The target was an ASCH domain-containing protein, or one domain of it, from Vibrio. Its site combined a largely hydrophobic helical face with neighbouring strands and loops bearing acidic side chains.

Target sequence: MAQFDYKKITKKTKKLIRAAGAQFTVERNGRKRRGYMVMDGVEKGWRDDHLTETETATCICDIEVLQGDVLSFTKLRVEYRVVDSSPEQPNGEPIYWNVSISR

Starting nanobody (VHH), numbered sequentially along the chain like the target: QLQLVESGGGLVQPGGSLRLSCEASGFTISLRPMYWYRQAPGKQRELVAFIPAFDLAYYADSVKGRFTISRDNAKNTVYLQMNSLRPEDTAIYYCAKGDFAAPRPSLYWGKGTPVTVSS

In silico complex, binder last:
Amino acid sequence: MAQFDYKKITKKTKKLIRAAGAQFTVERNGRKRRGYMVMDGVEKGWRDDHLTETETATCICDIEVLQGDVLSFTKLRVEYRVVDSSPEQPNGEPIYWNVSISR
Amino acid sequence: QLQLVESGGGLVQPGGSLRLSCEASGFTISLRPMYWYRQAPGKQRELVAFIPAFDLAYYADSVKGRFTISRDNAKNTVYLQMNSLRPEDTAIYYCAKGDFAAPRPSLYWGKGTPVTVSS
């Protein structure tokens, strides 16, 4: 038996993300999905052209999102675009997704 | 530059206690998965304890009830409190941070701190 019960770990970790996170929706190919995301601070900056202000955040979320997805946070009244998304999977099974978002 | 520095290892008698520290620099440990691994001579490195997110901690069966992982986000430091130490806990202990994306993810490793449990 594996030293850790990753299915149990995944369930508990996602439950905490849902409890602590902000709810968002994402729509791709006509399908709408709901997820929860905990943001680790918001960083403001400028694009290379120095004309466009950016706002970026590093996050964890309970569902898979893909680069280019637009995440709608209705309660916060903001939208972010997914810049990068990758699973946290110490044993090859995703526990949650590490996500970089921008607007 | 990312860096993990372990400390607190040493020689201890069976039944004794040690507290290992892992100070991180170049990144913030909050919301990040943080890991303690150990490697005994001639054996593969094995996961001992980790915090996948928040303060939720998980342990290998061999150390459950004896070891406690925790973190202090203000000090950017992860701890491993080891109680009721046994000779089979003798190993080099490594702190690690997930750095995902490959089938065998590249964990960022500290340099390790040796722990010897012996009479």
């Amino acid at each position: 038996m594996a030293q850790f019960d990753y299915k149990k770990i995944t369930k508990k970790t996602k439950k905490l993300i849902r409890a602590a996170g902000a709810q968002f929706t994402v729509e791709r190919n006509g399908r709408k999905r709901r997820g929860y995301m905990v943001m680790d601070g918001v960083e403001k900056g400028w694009r290379d052209d120095h004309l466009t202000e950016t706002e970026t955040a590093t996050c964890i979320c309970d569902i898979e999102v893909l680069q280019g997805d637009v995440l709608s946070f209705t309660k916060l009244r903001v939208e972010y675009r997914v810049v990068d998304s990758s699973p946290e999977q110490p044993n090859g099974e995703p526990i949650y997704w590490n996500v970089s978002i921008s607007r | 530059q990312l860096q993990l520095v372990e400390s607190g290892g040493g020689l201890v008698q069976p039944g004794g206690s040690l507290r290992l520290s892992c100070e991180a620099s170049g990144f913030t440990i909050s919301l990040r998965p943080m890991y303690w691994y150990r490697q005994a001579p001639g054996k593969q490195r094995e996961l001992v304890a980790f915090i996948p997110a928040f303060d939720l901690a998980y342990y290998a069966d061999s150390v459950k009830g004896r070891f406690t992982i925790s973190r202090d986000n203000a000090k950017n430091t992860v701890y491993l409190q080891m109680n009721s130490l046994r000779p089979e806990d003798t190993a080099i202990y490594y702190c690690a941070k997930g750095d995902f994306a490959a089938p065998r993810p590249s964990l960022y490793w500290g340099k390790g701190t040796p722990v010897t449990v012996s009479s």

All structures and binding outcomes here were predicted by computation, and none came from an experiment. Each mutant was made from the best design so far, the incumbent, and compared with it.

## Mutant 1: Y35N, A53S

In CDR1, Tyr35 hydrogen-bonded to target Glu88 and lay against Pro90; in CDR2, Ala53 grazed target Thr13, Ile60 and Tyr96. The predicted effect was negative. No reliable pose emerged, so neither mutation could be singled out.

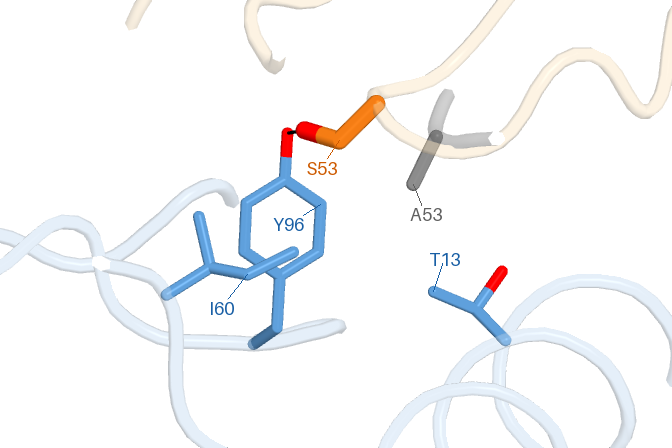
A53S beside Thr13, Ile60 and Tyr96, with the old side chain gray, the new one orange and target residues blue. In every panel, a dashed line is a polar contact in that particular model; the description keeps to bonds found in a majority of the models.

## Mutant 2: F50Y, P52I

CDR2's Phe50 rested on target Phe4, Tyr6 and Ile9, while Pro52 made a backbone hydrogen bond to target Tyr96. The pair had a negative predicted effect. Placement was uncertain, though burying a hydroxyl or losing proline's rigidity may have hurt.

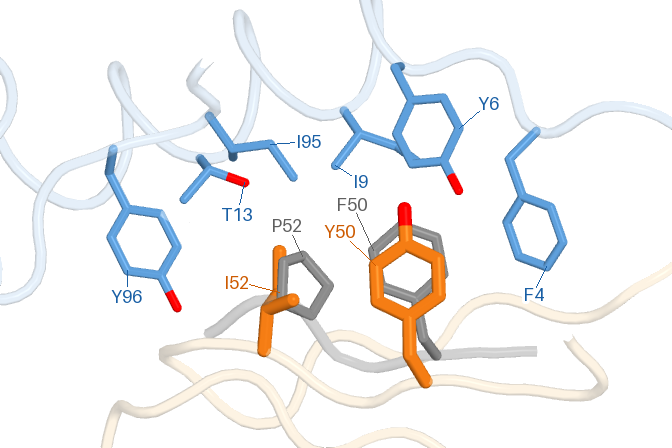
F50Y and P52I near target Phe4, Tyr6, Ile9 and Tyr96.

## Mutant 3: S30R, P33V

In CDR1, Ser30 hydrogen-bonded to target Asp40, and Pro33 touched target Glu88. The predicted effect was strongly positive, and this became the incumbent. Arg30 formed a salt bridge with Asp40; Val33 added a backbone hydrogen bond to Glu88 and packing against target Tyr96. Backbone bonding to Tyr96 passed from binder Pro52 to Leu31 and Ala53, and Tyr35 lost its bond to Glu88. Replacing proline frees a backbone NH, which plausibly helped, although neither mutation was tested alone.

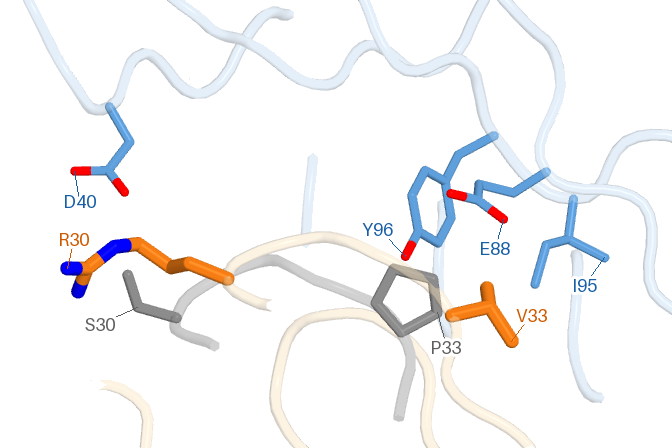
S30R and P33V with target Asp40, Glu88, Ile95 and Tyr96.

## Mutant 4: Y35W, Y59L

Tyr35 now leaned on target Pro90, and CDR2's Tyr59 brushed target Phe4. Here the predicted effect was negative. Both replacements kept those contacts, but binder Phe50 lost Pro90, perhaps crowded out by the larger tryptophan.

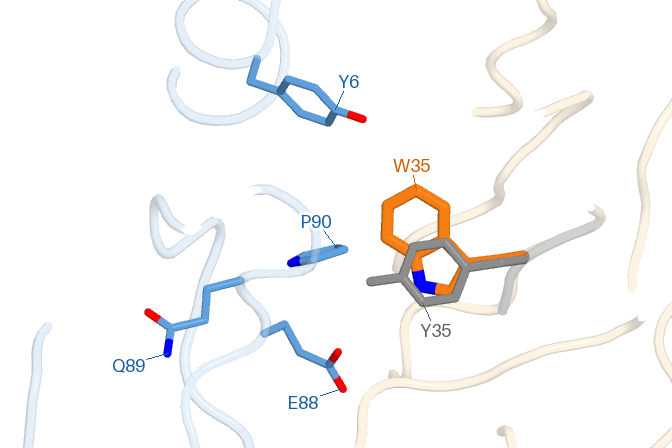
Y35W among target Tyr6, Glu88, Gln89 and Pro90.

## Mutant 5: F50L, F100D

Phe50 contacted target Phe4, Tyr6, Ile9 and Pro90, while CDR3's Phe100 met target Ser86. The predicted effect was neutral, and the incumbent stayed. Leu50 retained only Ile9, Asp100 kept Ser86, and binder Ala60 and Val33 gained contacts. Either both rings were dispensable or gains offset losses.

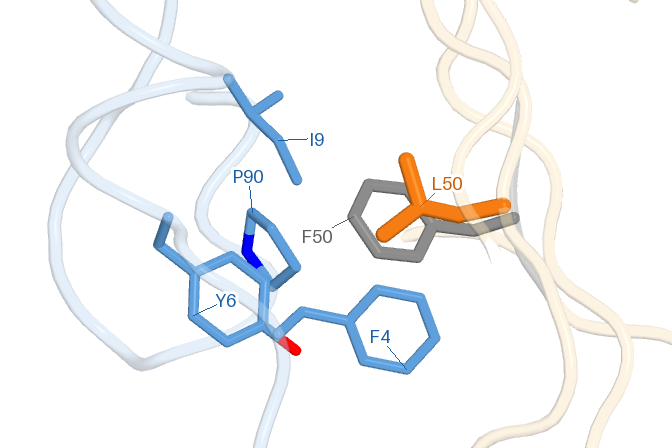
F50L facing target Phe4, Tyr6, Ile9 and Pro90.

## Mutant 6: V33L, F50S

Val33 sat against target Glu88 and Tyr96, and Phe50 against the hydrophobic patch around target Ile9. A strongly negative effect was predicted, with no dependable pose. Leucine may have been too long, or serine too small and polar for the patch.

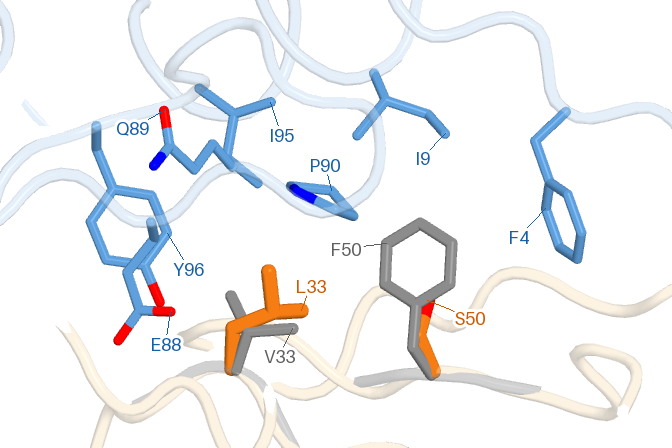
V33L and F50S laid onto the earlier design's pose, near target Phe4, Ile9, Glu88 and Tyr96.

## Mutant 7: V33F, F100Y

Val33 bonded through its backbone to target Glu88, and Phe100 touched target Ser86. The predicted effect was sharply negative. Phe33 reached target Thr13 and Ile95, and Tyr100 hydrogen-bonded to target Asn98. However, the backbone bond to Glu88 disappeared, as did binder Ala53's hold on target Tyr96. The bulky ring at 33 probably disturbed the fit despite adding contacts.

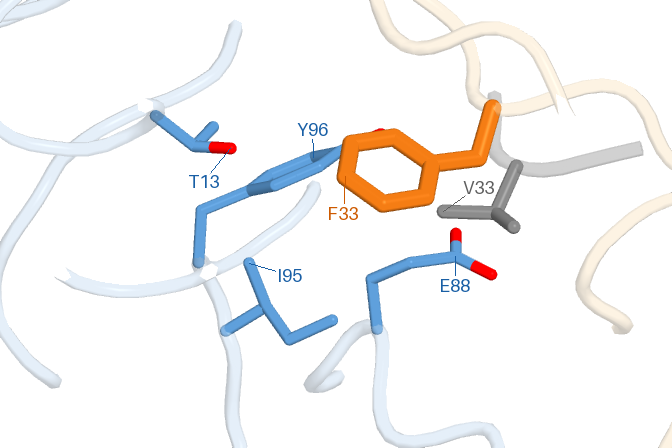
V33F amid target Thr13, Glu88, Ile95 and Tyr96.

## Mutant 8: Y59D, F100Y

Tyr59 scarcely reached target Phe4, while Phe100 lay on target Ser86. With a neutral predicted effect, neither mutation was kept. Asp59 remained peripheral, and Tyr100 hydrogen-bonded to target Glu88. Tolerance of F100Y here pointed to V33F as the previous mutant's problem.

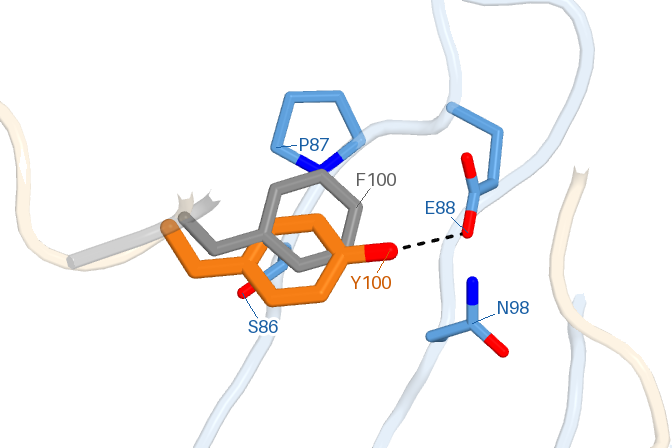
F100Y beside target Ser86, Pro87, Glu88 and Asn98.

## Mutant 9: L31K, A53M

CDR1's Leu31 nestled against target Asp40, Cys59 and Ile60, and both it and Ala53 made backbone hydrogen bonds to target Tyr96. The predicted effect was large and negative. No trustworthy pose resulted; a buried charge at 31 or excess bulk at 53 could have been responsible.

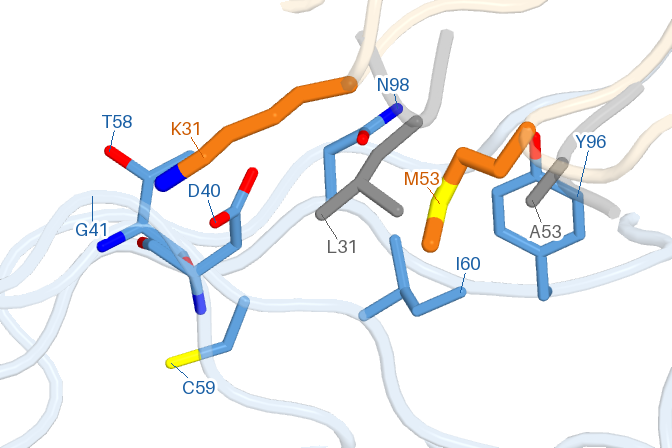
L31K and A53M superimposed on the earlier design's pose, near target Asp40, Cys59, Ile60 and Tyr96.

## Mutant 10: Y59M, F100V

Tyr59 skimmed target Phe4, and Phe100 contacted target Ser86. Essentially no change was predicted, so the incumbent stood. Met59 made only glancing contact, Val100 kept Ser86, and binder Ala60 settled against target Gln3 and Phe4. Neither mutated position seemed to need a ring.

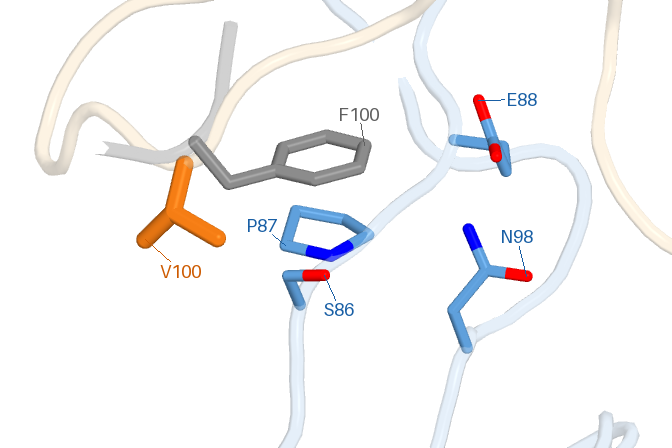
F100V near target Ser86, Pro87, Glu88 and Asn98.

## Mutant 11: Y58W, F100V

CDR2's Tyr58 covered target Phe4 and Ile9, with Phe100 again on target Ser86. The predicted effect came out negative. The pose shifted: Trp58 met target Asp5 and Ile9, Val100 moved to target Asp84, and binder Leu47 and Phe50 lost Phe4. Since F100V had been tolerated, tryptophan's bulk was the likelier cause.

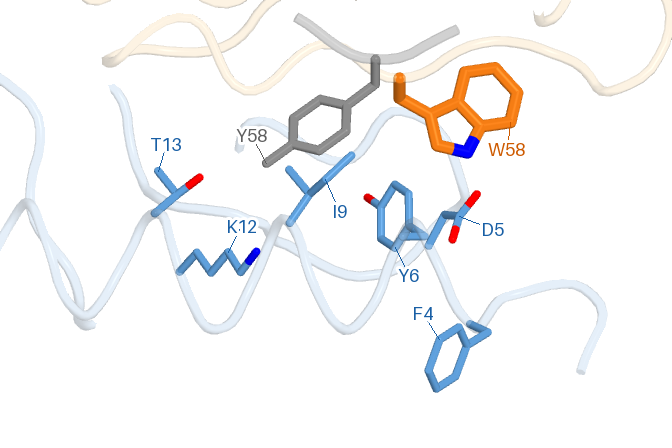
Y58W with target Phe4, Asp5, Tyr6 and Ile9.

## Mutant 12: R30K, G98D

Arg30 paired with target Asp40, whereas CDR3's Gly98 had no lasting contact. The predicted effect was positive, and both mutations were carried forward. Lys30 preserved the salt bridge, while Asp98 packed against target Gln89 and hydrogen-bonded to its backbone. That new attachment may have outweighed repulsion from nearby target Glu88.

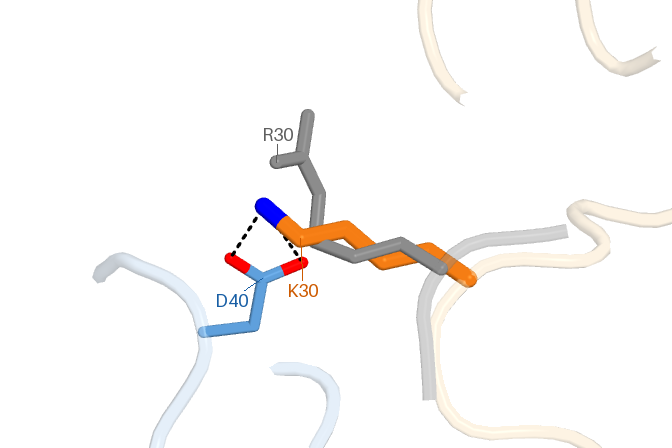
R30K opposite target Asp40.

## Mutant 13: K30S, F100Y

Lys30 held the salt bridge to target Asp40, and Phe100 lay along target Ser86 and Pro87. A neutral predicted effect left the incumbent in place. Ser30 hydrogen-bonded to Asp40, and Tyr100 retained Ser86. The salt bridge thus looked optional, hinting that P33V had mattered more in mutant 3.

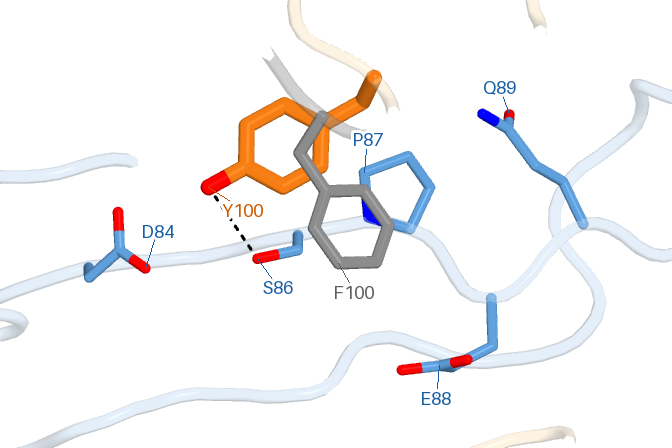
F100Y alongside target Asp84, Ser86, Pro87 and Glu88.

## Mutant 14: K30N, A53L

Lys30 engaged target Asp40; Ala53 touched target Tyr96 and bonded to it through the backbone. The predicted effect was heavily negative. Asn30 still hydrogen-bonded to Asp40, but Leu53 left Tyr96 for target Thr13, Ile17 and Ile60, and binder Phe54 lost both isoleucines. Leucine apparently took space its neighbour needed.

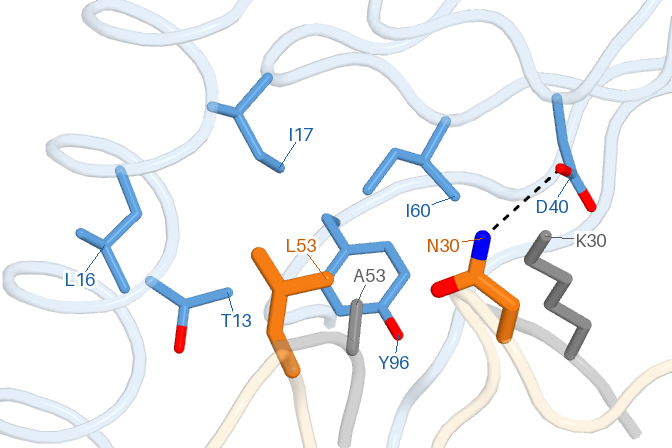
A53L and K30N with target Thr13, Ile17, Asp40, Ile60 and Tyr96.

## Mutant 15: F54V, Y59V

CDR2's Phe54 sat among target Leu16, Ile17 and Ile60, while Tyr59 grazed target Phe4. Together the mutations had a strongly negative predicted effect. Val54 reached only Leu16, and binder Leu31 and Ala53 lost contacts with target Tyr96. Val59 stayed marginal, so poorer hydrophobic filling at 54 was the likely explanation.

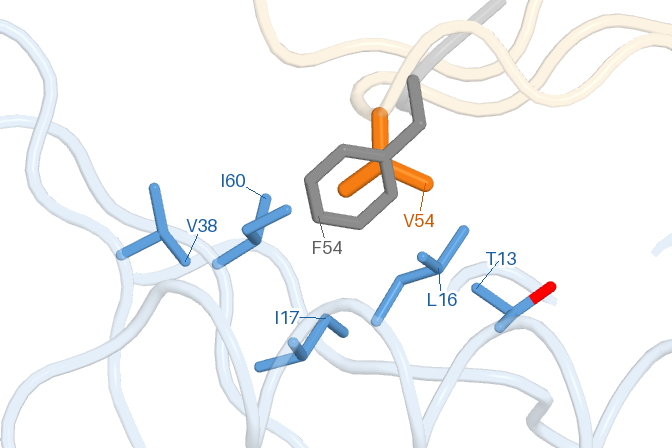
F54V facing target Leu16, Ile17, Val38 and Ile60.

## Mutant 16: D98N, F100D

Binder Asp98 bonded to target Gln89's backbone, close to acidic Glu88, and Phe100 touched target Ser86 and Pro87. A positive effect was predicted, making this the incumbent. Binder Asn98 kept the Gln89 contacts, and Asp100 kept Ser86. The neutral amide probably relieved repulsion, though a contribution from F100D could not be excluded.

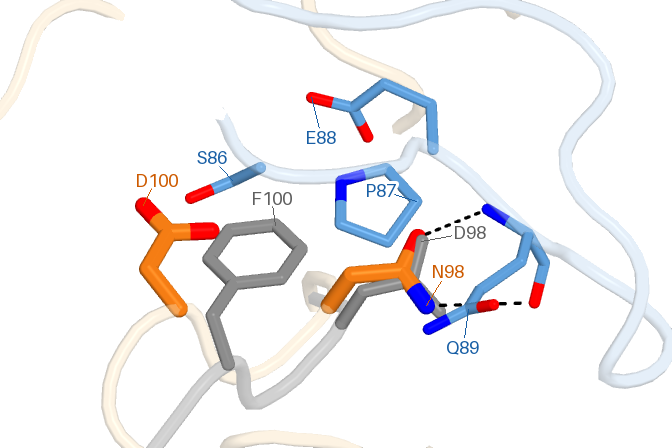
D98N and F100D along target Ser86, Pro87, Glu88 and Gln89.

## Mutant 17: R32Q, P105S

CDR1's Arg32 formed a salt bridge with target Glu88 and touched target Asn98; CDR3's Pro105 rested on target Gln89 and Gly92. The predicted effect was negative. Gln32 and Ser105 barely reached those partners, so lost charge pairing, lost packing or both could have accounted for it.

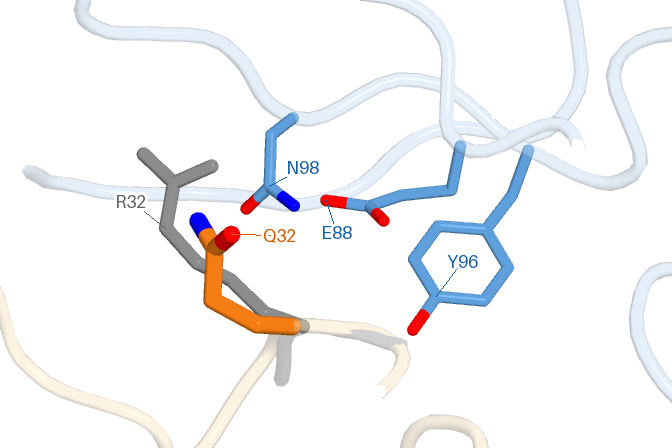
R32Q near target Glu88, Tyr96 and Asn98.

## The design and its interface

Mutant 16 was the overall best, with predicted binding far better than the start's. Its net mutations were S30K, P33V, G98N and F100D.

Final sequence: QLQLVESGGGLVQPGGSLRLSCEASGFTIKLRVMYWYRQAPGKQRELVAFIPAFDLAYYADSVKGRFTISRDNAKNTVYLQMNSLRPEDTAIYYCAKNDDAAPRPSLYWGKGTPVTVSS

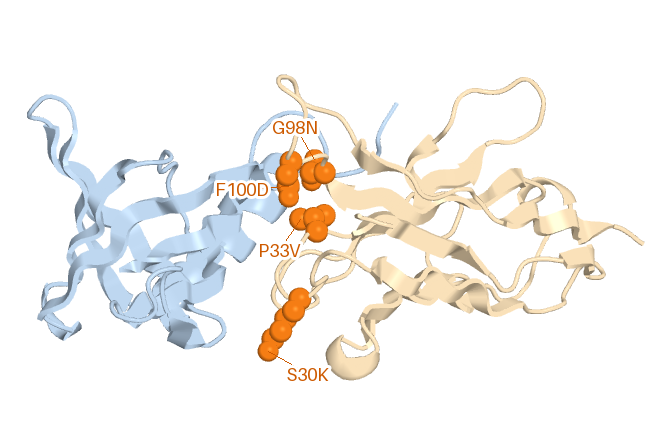
The final complex, with the target pale blue, the binder pale orange and side chains that differ from the start as orange spheres.

The predictions favored a close fit around target Glu88 and Tyr96, secured by backbone hydrogen bonds from a hydrophobic Leu31, a compact Val33 and a small Ala53. Beside these, binder Phe54 supplied a large hydrophobic group for target Leu16, Ile17 and Ile60. Binder Tyr58 and Phe50 covered target Phe4 and Ile9, although leucine at 50 was tolerated in one pairing.

Along the target's Glu88 to Gly92 stretch, the favored binder residues were a positive Arg32, Tyr35, a neutral hydrogen-bonding Asn98 and Pro105. Binder position 30 accepted basic residues or serine opposite target Asp40, and positions 59 and 100 took varied chemistry.

With the caveat that mutations always came in pairs, the predictions argued against enlarging binder positions 33, 35, 53 or 58, shrinking 54, putting a charge at 31 or a polar group at 50, and leaving an acid at 98 beside target Glu88.